# Reshaping a minibinder against U-scoloptoxin(16)-Er10a

Target sequence: GERQYKTESRNGKCVGEDDQLHAPTEVWYNDNDCSEHTCVNDDTGYYEIIRRCTLIAYPDECHMINGTGPRYPQCCCKVTCELD

Starting binder sequence: NKKLEQLIRSFRDIMQELLEEIKEAIEKGEELLKFNEKIAIMFKGKDGKPIVLNVTFPIKDGDISDEELEELFEEKEEETEKQIKEIYEKYVLN

The two are predicted to dock like this:
């Protein structure tokens, strides 16, 4: 999924969710929650775009397995349902 | 059916967690301008093959109040639970 928030700016940079300064077009990652962050700006201000994995609801016969990499989107978990 | 109830519970938990995350961001003074969240709901069909129902939220322009957000989530939750029940009855039980 994707969310867009208006952020504070300082010295022409976004103040990111991580409380760090990021230049417009800069991309950074939070490997703790498997998210990708981007600073953008236009005539109206500075914005942070946050991309996260698809959320999955599944029944008890299925289980979640870890993603294959450390960074979004490869860190997104997958669900497998074994056949009996 | 306990399995159907468990799947609906799984979906409701995801909806509640998502709602609380958005509310927390707004409470910190962050201005949510747009969101496009995606939820996949998986079923194991009667033939053993997986079935996926994808749920998407509409993109929102501009400020959204807590009440508008809660109404959006409640409406989407009710609509989706009806779809879950229909799919389960048609393709999982039968």
């Amino acid at each position: 999924g994707e969310r867009q928030y208006k952020t504070e700016s300082r010295n022409g940079k976004c103040v990111g969710e991580d409380d760090q300064l990021h230049a417009p077009t800069e991309v950074w990652y939070n490997d703790n929650d498997c998210s990708e962050h981007t600073c953008v700006n236009d005539d109206t201000g500075y914005y942070e775009i946050i991309r996260r994995c698809t959320l999955i609801a599944y029944p008890d016969e299925c289980h979640m397995i870890n993603g294959t990499g450390p960074r979004y989107p490869q860190c997104c978990c997958k669900v497998t349902c074994e056949l009996d | 059916n306990k399995k159907l109830e468990q799947l609906i519970r799984s979906f409701r938990d995801i909806m509640q967690e998502l709602l609380e995350e958005i509310k927390e961001a707004i409470e910190k003074g962050e201005e949510l301008l747009k969101f496009n969240e995606k939820i996949a709901i998986m079923f194991k069909g009667k033939d053993g093959k997986p079935i996926v129902l994808n749920v998407t939220f509409p993109i929102k322009d501009g400020d959204i109040s807590d009440e508008e957000l809660e109404e959006l989530f409640e409406e989407k939750e009710e609509e989706t639970e009806k779809q879950i029940k229909e799919i389960y009855e048609k393709y999982v039980l039968n």

The target was U-scoloptoxin(16)-Er10a from the centipede Ethmostigmus rubripes, and the site centred on two of its strand segments, G1 to K6 and L55 to A57. The 94-residue binder formed backbone hydrogen bonds with both, using its first strand and the preceding loop. Its first helix lay across target L55, I56 and A57 and reached the loop carrying target D60.

All structures and outcomes described here were computed rather than measured. Each mutant carried one swap in the best design so far and was compared with that design; a swap was kept only if it ranked better.

## 1. Q6R

Q6R, in the binder's first helix, left the ranking about the same. Glutamine had hydrogen-bonded to target D60, and arginine formed a salt bridge with it instead. The charge pair may have offered little extra because charged groups are costly to draw out of water.

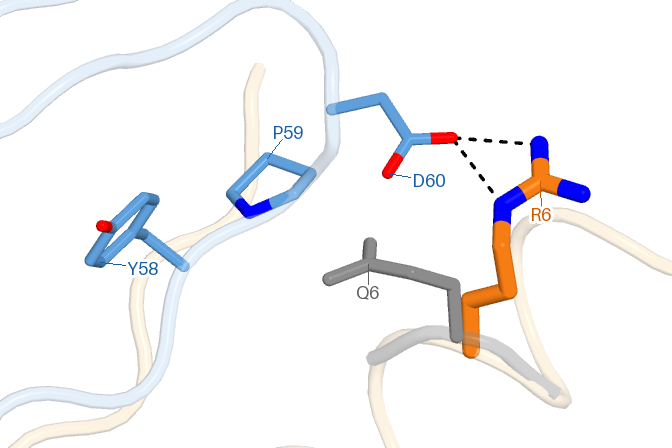
Q6R beside target Y58, P59 and D60, with the old side chain gray, the new one orange and target residues blue. In every panel, a dashed line is a polar contact in that particular model; the text follows the consensus of the predictions, so the two can differ.

## 2. E31Y

The loop swap E31Y was predicted to be tolerated, with no gain. Like glutamate, tyrosine rested against target K6 and shared a backbone hydrogen bond with it. The aromatic ring found no new partner.

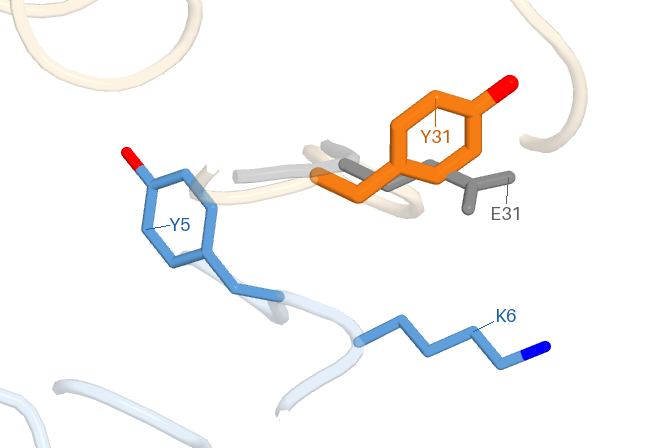
E31Y with target Y5 and K6.

## 3. L7M

L7M, in the first helix, ranked worse. Leucine had touched target A57 and Y58, whereas the longer, unbranched methionine lay against Y58 and P59. Binder S10 also lost contact with target A57, and binder K34 with target Q4. Thinner coverage of A57 may have contributed to the loss.

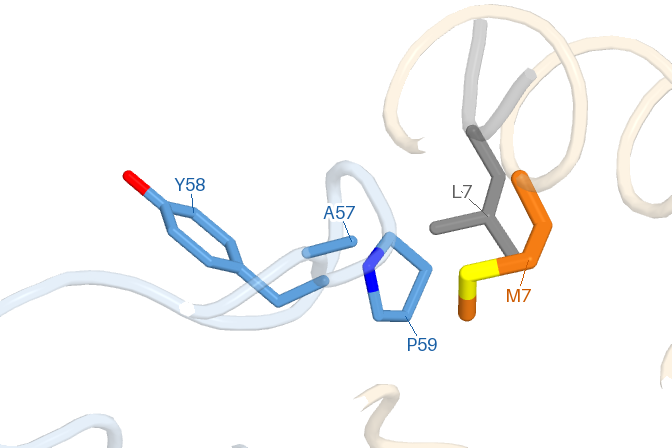
L7M near target A57, Y58 and P59.

## 4. Q6T

The helix swap Q6T made no appreciable difference to the ranking. The shorter threonine still touched target D60 but gave up glutamine's hydrogen bond, suggesting that this bond contributed little.

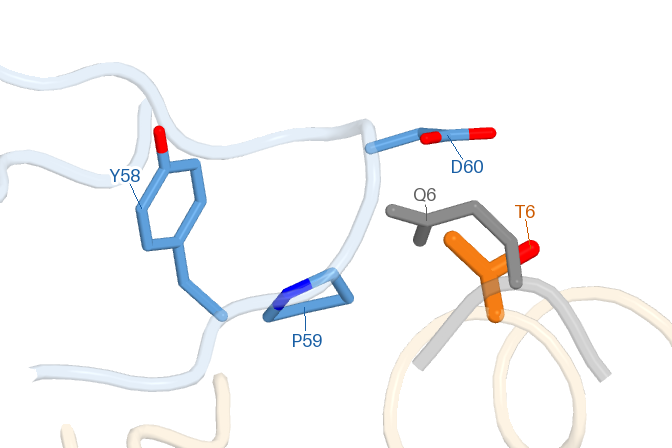
Q6T alongside target Y58, P59 and D60.

## 5. A40W

A40W, in the binder's first strand, was predicted to be neutral. The backbone hydrogen bonds to target L55 and A57 survived, and tryptophan added contact with target T54. There was apparently room for a large ring, but little reward for supplying one.

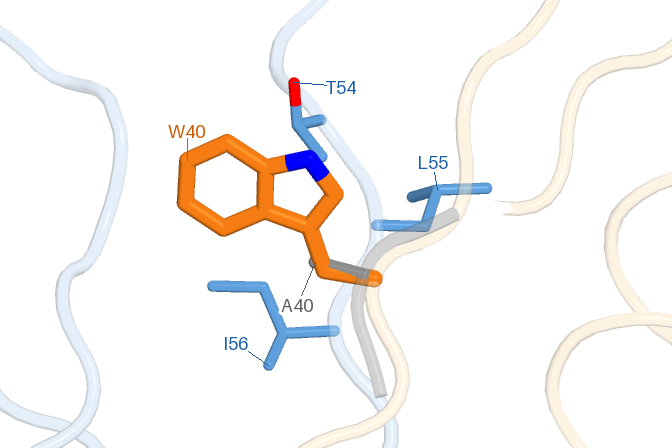
A40W with target T54, L55 and I56.

## 6. L33E

L33E, early in the first strand, brought a predicted gain and was carried forward. Glutamate kept leucine's backbone hydrogen bond to target Q4 and its contacts with target K6 and Y47. Elsewhere, binder L32 gained contact with target R3, while binder E21 lost its salt bridge to target R52. A negative charge near K6 might have helped, but no salt bridge appeared there, so the cause remained uncertain.

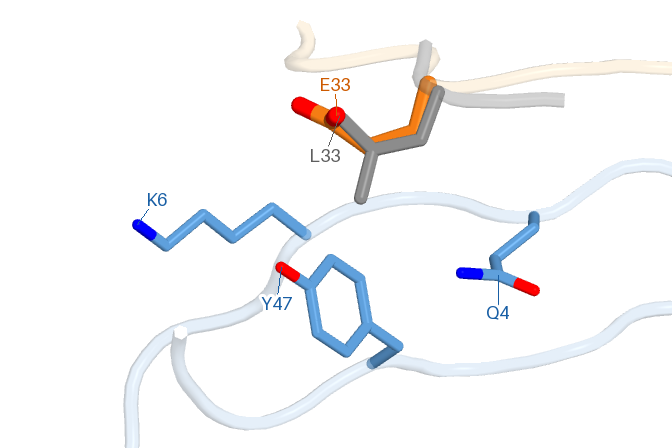
L33E among target Q4, K6 and Y47.

## 7. E31G

The loop swap E31G ranked better and joined L33E in the best design so far. Glycine retained the backbone hydrogen bond to target K6 while shedding the side chain that had leaned on it. Glycine can adopt backbone angles that strain other residues, so it may have eased the turn into the strand.

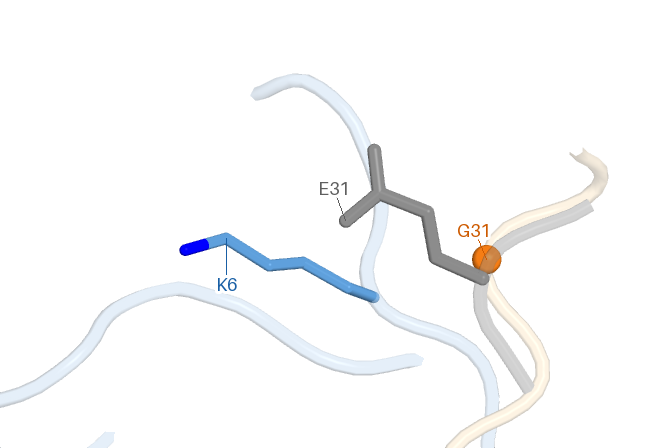
E31G next to target K6.

## 8. K34S

With K34S, in the first strand, the ranking held steady. Serine lost lysine's side-chain contact with target Q4 but preserved the backbone hydrogen bond, which was probably the more useful interaction.

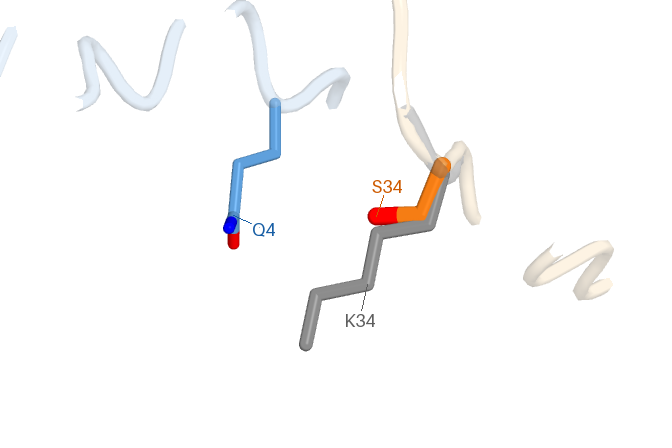
K34S next to target Q4.

## 9. I14D

I14D, in the first helix, was predicted to be damaging. Isoleucine had covered target L55, I56 and A57. Aspartate still touched L55, but exchanged the other nonpolar contacts for hydrogen bonds to the backbone of I56 and A57, and binder L18 lost contact with target L55. The new bonds probably could not repay the cost of placing a charge on a hydrophobic patch.

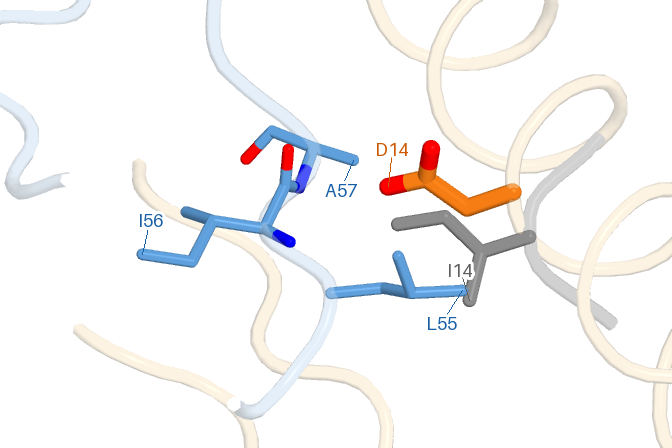
I14D against target L55, I56 and A57.

## 10. I39L

The strand swap I39L gave neither a predicted gain nor a loss. Isoleucine had only grazed target T54 and L55, while leucine sat more fully against L55. Moving the branch point kept the size and hydrophobicity, and the closer fit seemed to matter little.

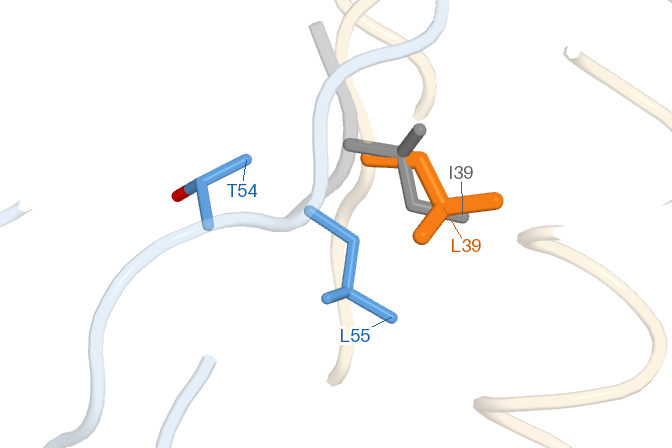
I39L with target T54 and L55.

## 11. E30M

E30M, in the loop, caused a large predicted loss. Methionine touched target Y5 as glutamate had, but nearby contacts shifted: binder L32, E33 and K38 no longer rested on target R3, K6 and G1, respectively, although other contacts formed. Removing the charge may have unsettled the loop and adjoining strand; the Y5 contact itself offered no explanation.

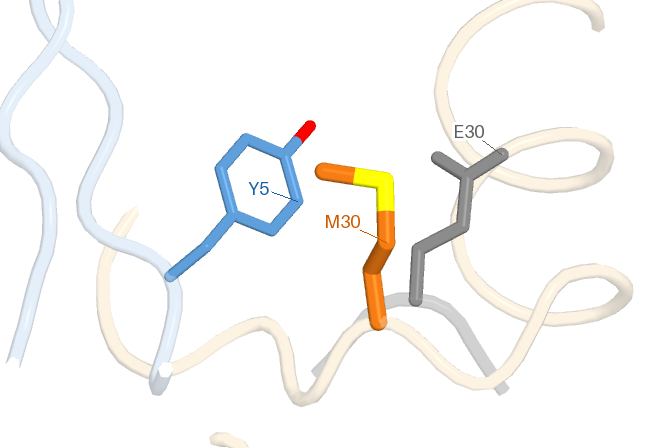
E30M beside target Y5.

## 12. K38M

K38M, in the first strand, ranked about level with the best design so far. Methionine preserved both the contact with target G1 and the backbone hydrogen bond to target L55. It resembles lysine's nonpolar stem, which suggested that the positive charge was dispensable.

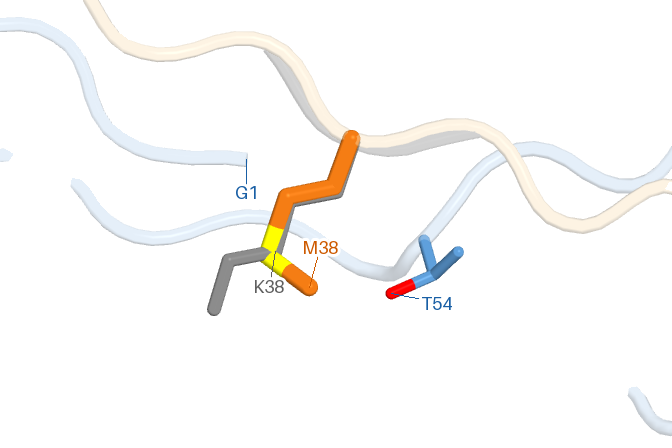
K38M near target G1 and T54.

## 13. F35V

The strand swap F35V ranked slightly better and was kept. Valine touched target R3, as phenylalanine had. Farther away, binder K3 gained a salt bridge to target E61, and binder Q6 a hydrogen bond to the backbone of target D60. Valine's branched side chain favors strand geometry and may have subtly improved how the binder was seated.

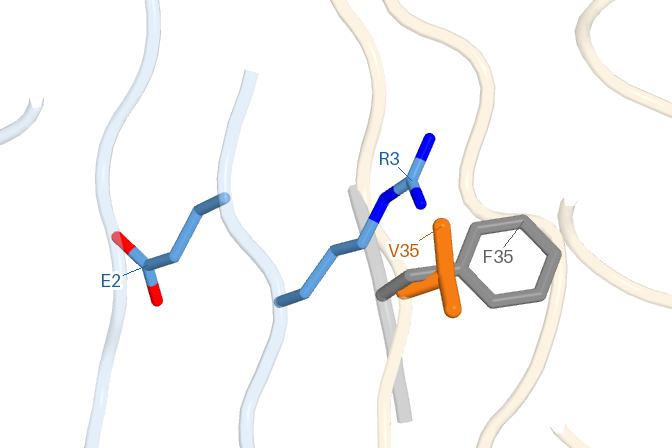
F35V with target E2 and R3.

## 14. K38P

K38P was predicted to be tolerated in the strand, without improving it. Proline, which lacks an amide hydrogen, lost the backbone hydrogen bond to target L55 and made contact with target G1. New interactions, including a salt bridge from binder R9 to target D60, may have compensated.

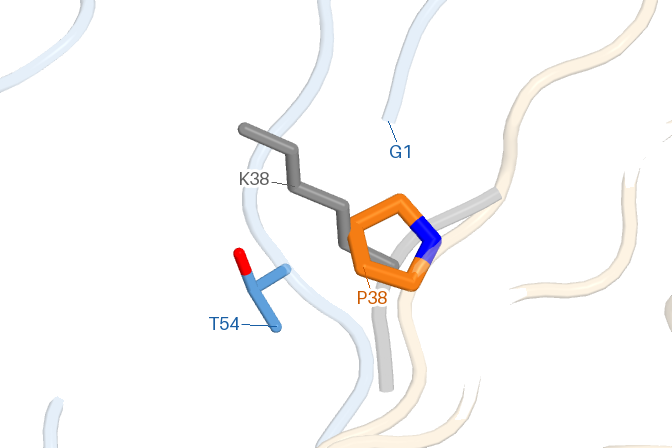
K38P near target G1 and T54.

## 15. G31Y

The loop swap G31Y ranked far worse. Tyrosine kept the backbone hydrogen bond to target K6 and added side-chain contact, but binder K3 lost its salt bridge to target E61, and binder Q6 its bond to the target D60 backbone. Tyrosine had earlier matched glutamate here, and both ranked below glycine, consistent with a loop that benefited from glycine's small size or backbone freedom.

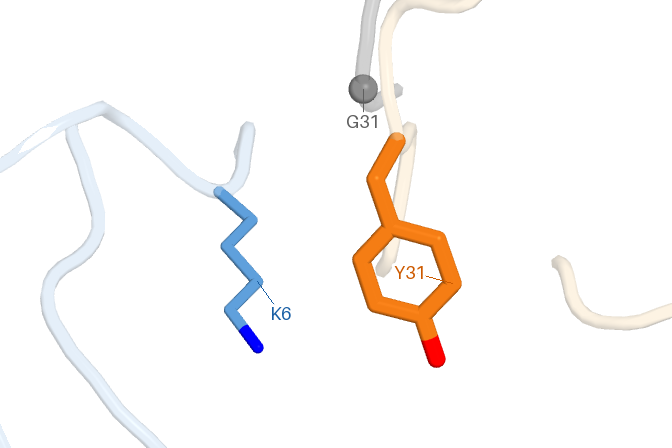
G31Y next to target K6.

## 16. N36Y

N36Y, in the first strand, had little predicted effect. Both residues met target E2 through a backbone hydrogen bond alone, so the side chain probably had little part in the interface.

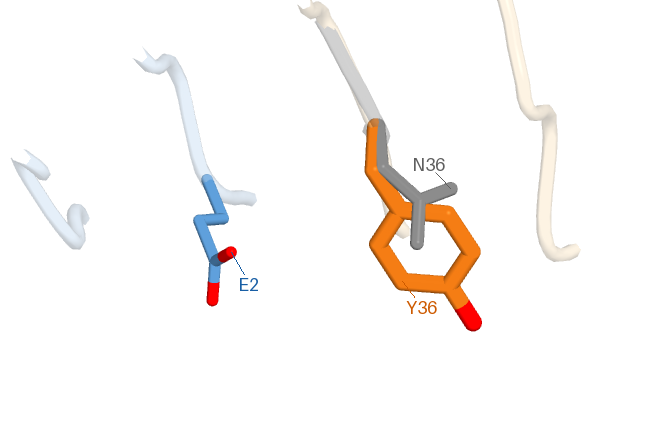
N36Y beside target E2.

## 17. L7M

Made in the updated design, the helix swap L7M ranked about the same. Methionine again traded target A57 for P59 while keeping Y58. This time binder S10 lost no contact and binder I41 reached target A57, which may explain why the earlier penalty did not recur.

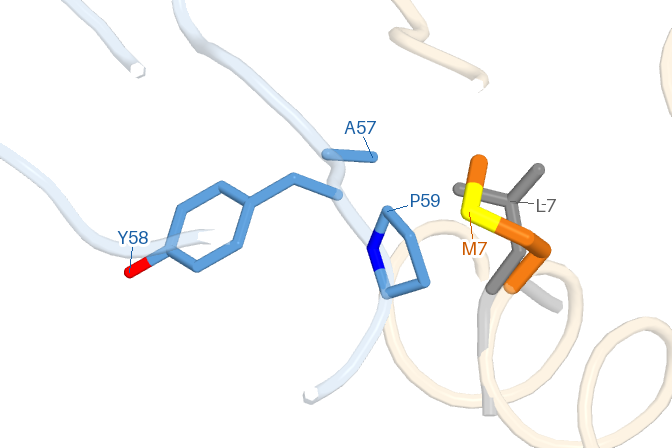
L7M with target A57, Y58 and P59.

## 18. E30D

The loop swap E30D was predicted to be neutral. Aspartate maintained the contact with target Y5. Since methionine had also touched Y5 yet ranked far worse, negative charge or polarity seemed more important here than length.

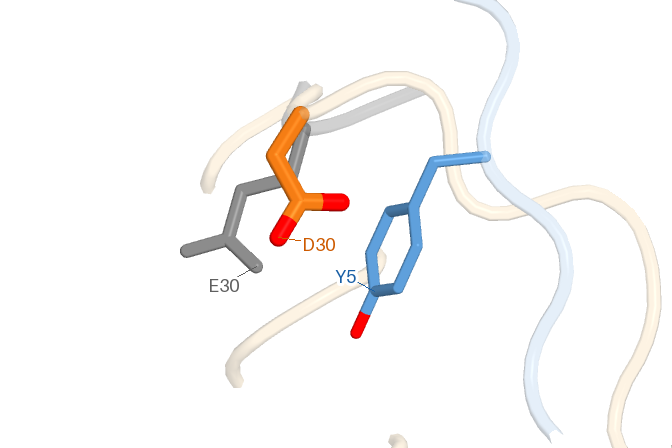
E30D beside target Y5.

## 19. E33L

Restoring the original strand residue with E33L left the ranking essentially unchanged, so glutamate stayed. Leucine made the same backbone hydrogen bond to target Q4 and the same contacts with target K6 and Y47, though binder K3 lost its hold on target E61. Glutamate's earlier advantage may have depended on neighbouring binder residues that had since changed.

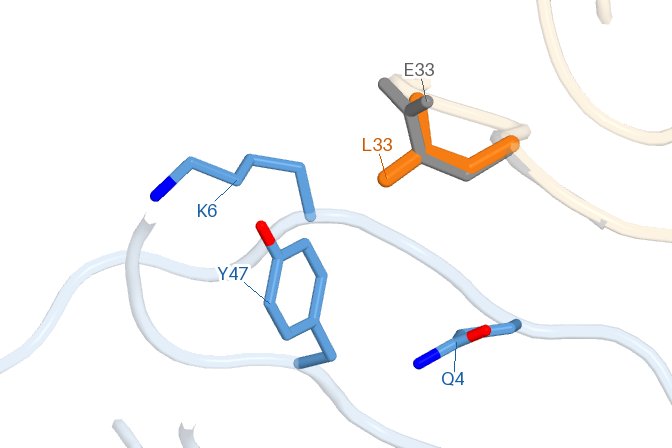
E33L among target Q4, K6 and Y47.

## The best design and what the target favored

The best design overall carried E31G/L33E/F35V. It ranked far better than the start, and its interface was predicted with confidence.

Final binder sequence: NKKLEQLIRSFRDIMQELLEEIKEAIEKGEGLEKVNEKIAIMFKGKDGKPIVLNVTFPIKDGDISDEELEELFEEKEEETEKQIKEIYEKYVLN

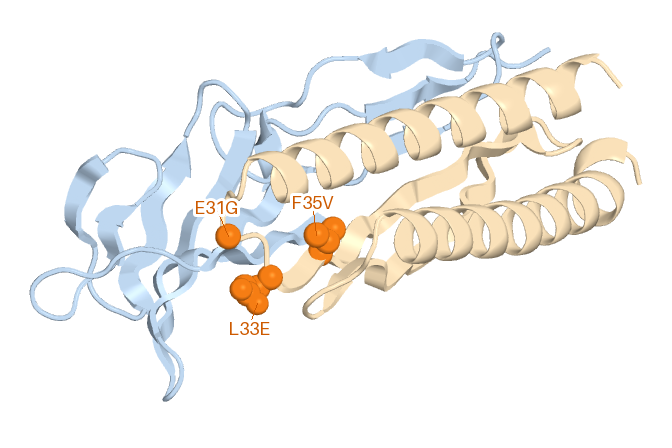
The final complex, with the target pale blue, the binder pale orange and the side chains changed by E31G/L33E/F35V as orange spheres.

The predictions favored a binder that paired its backbone with both target segments: binder positions 31, 33, 34 and 36 with target K6, Q4 and E2, and positions 38, 40 and 42 with target L55 and A57. Side chains along this strand were largely forgiving, with swaps at 34, 36, 38, 39 and 40 changing little. Valine was slightly preferred to phenylalanine at 35, and glutamate at 33 matched or bettered leucine, depending on context.

On the binder's helix, the predictions favored hydrophobic isoleucine at 14 to cover target L55, I56 and A57. Leucine was the safer choice at 7, while position 6 accepted several polar side chains opposite target D60. The binder's loop beside target Y5 and K6 was the most sensitive region tested, faring best with an acidic residue at 30 and glycine at 31.

The changes to avoid, by these predictions, were an acidic side chain at binder position 14, a nonpolar one at 30 and a bulky one at 31, even when they brought extra contacts or hydrogen bonds.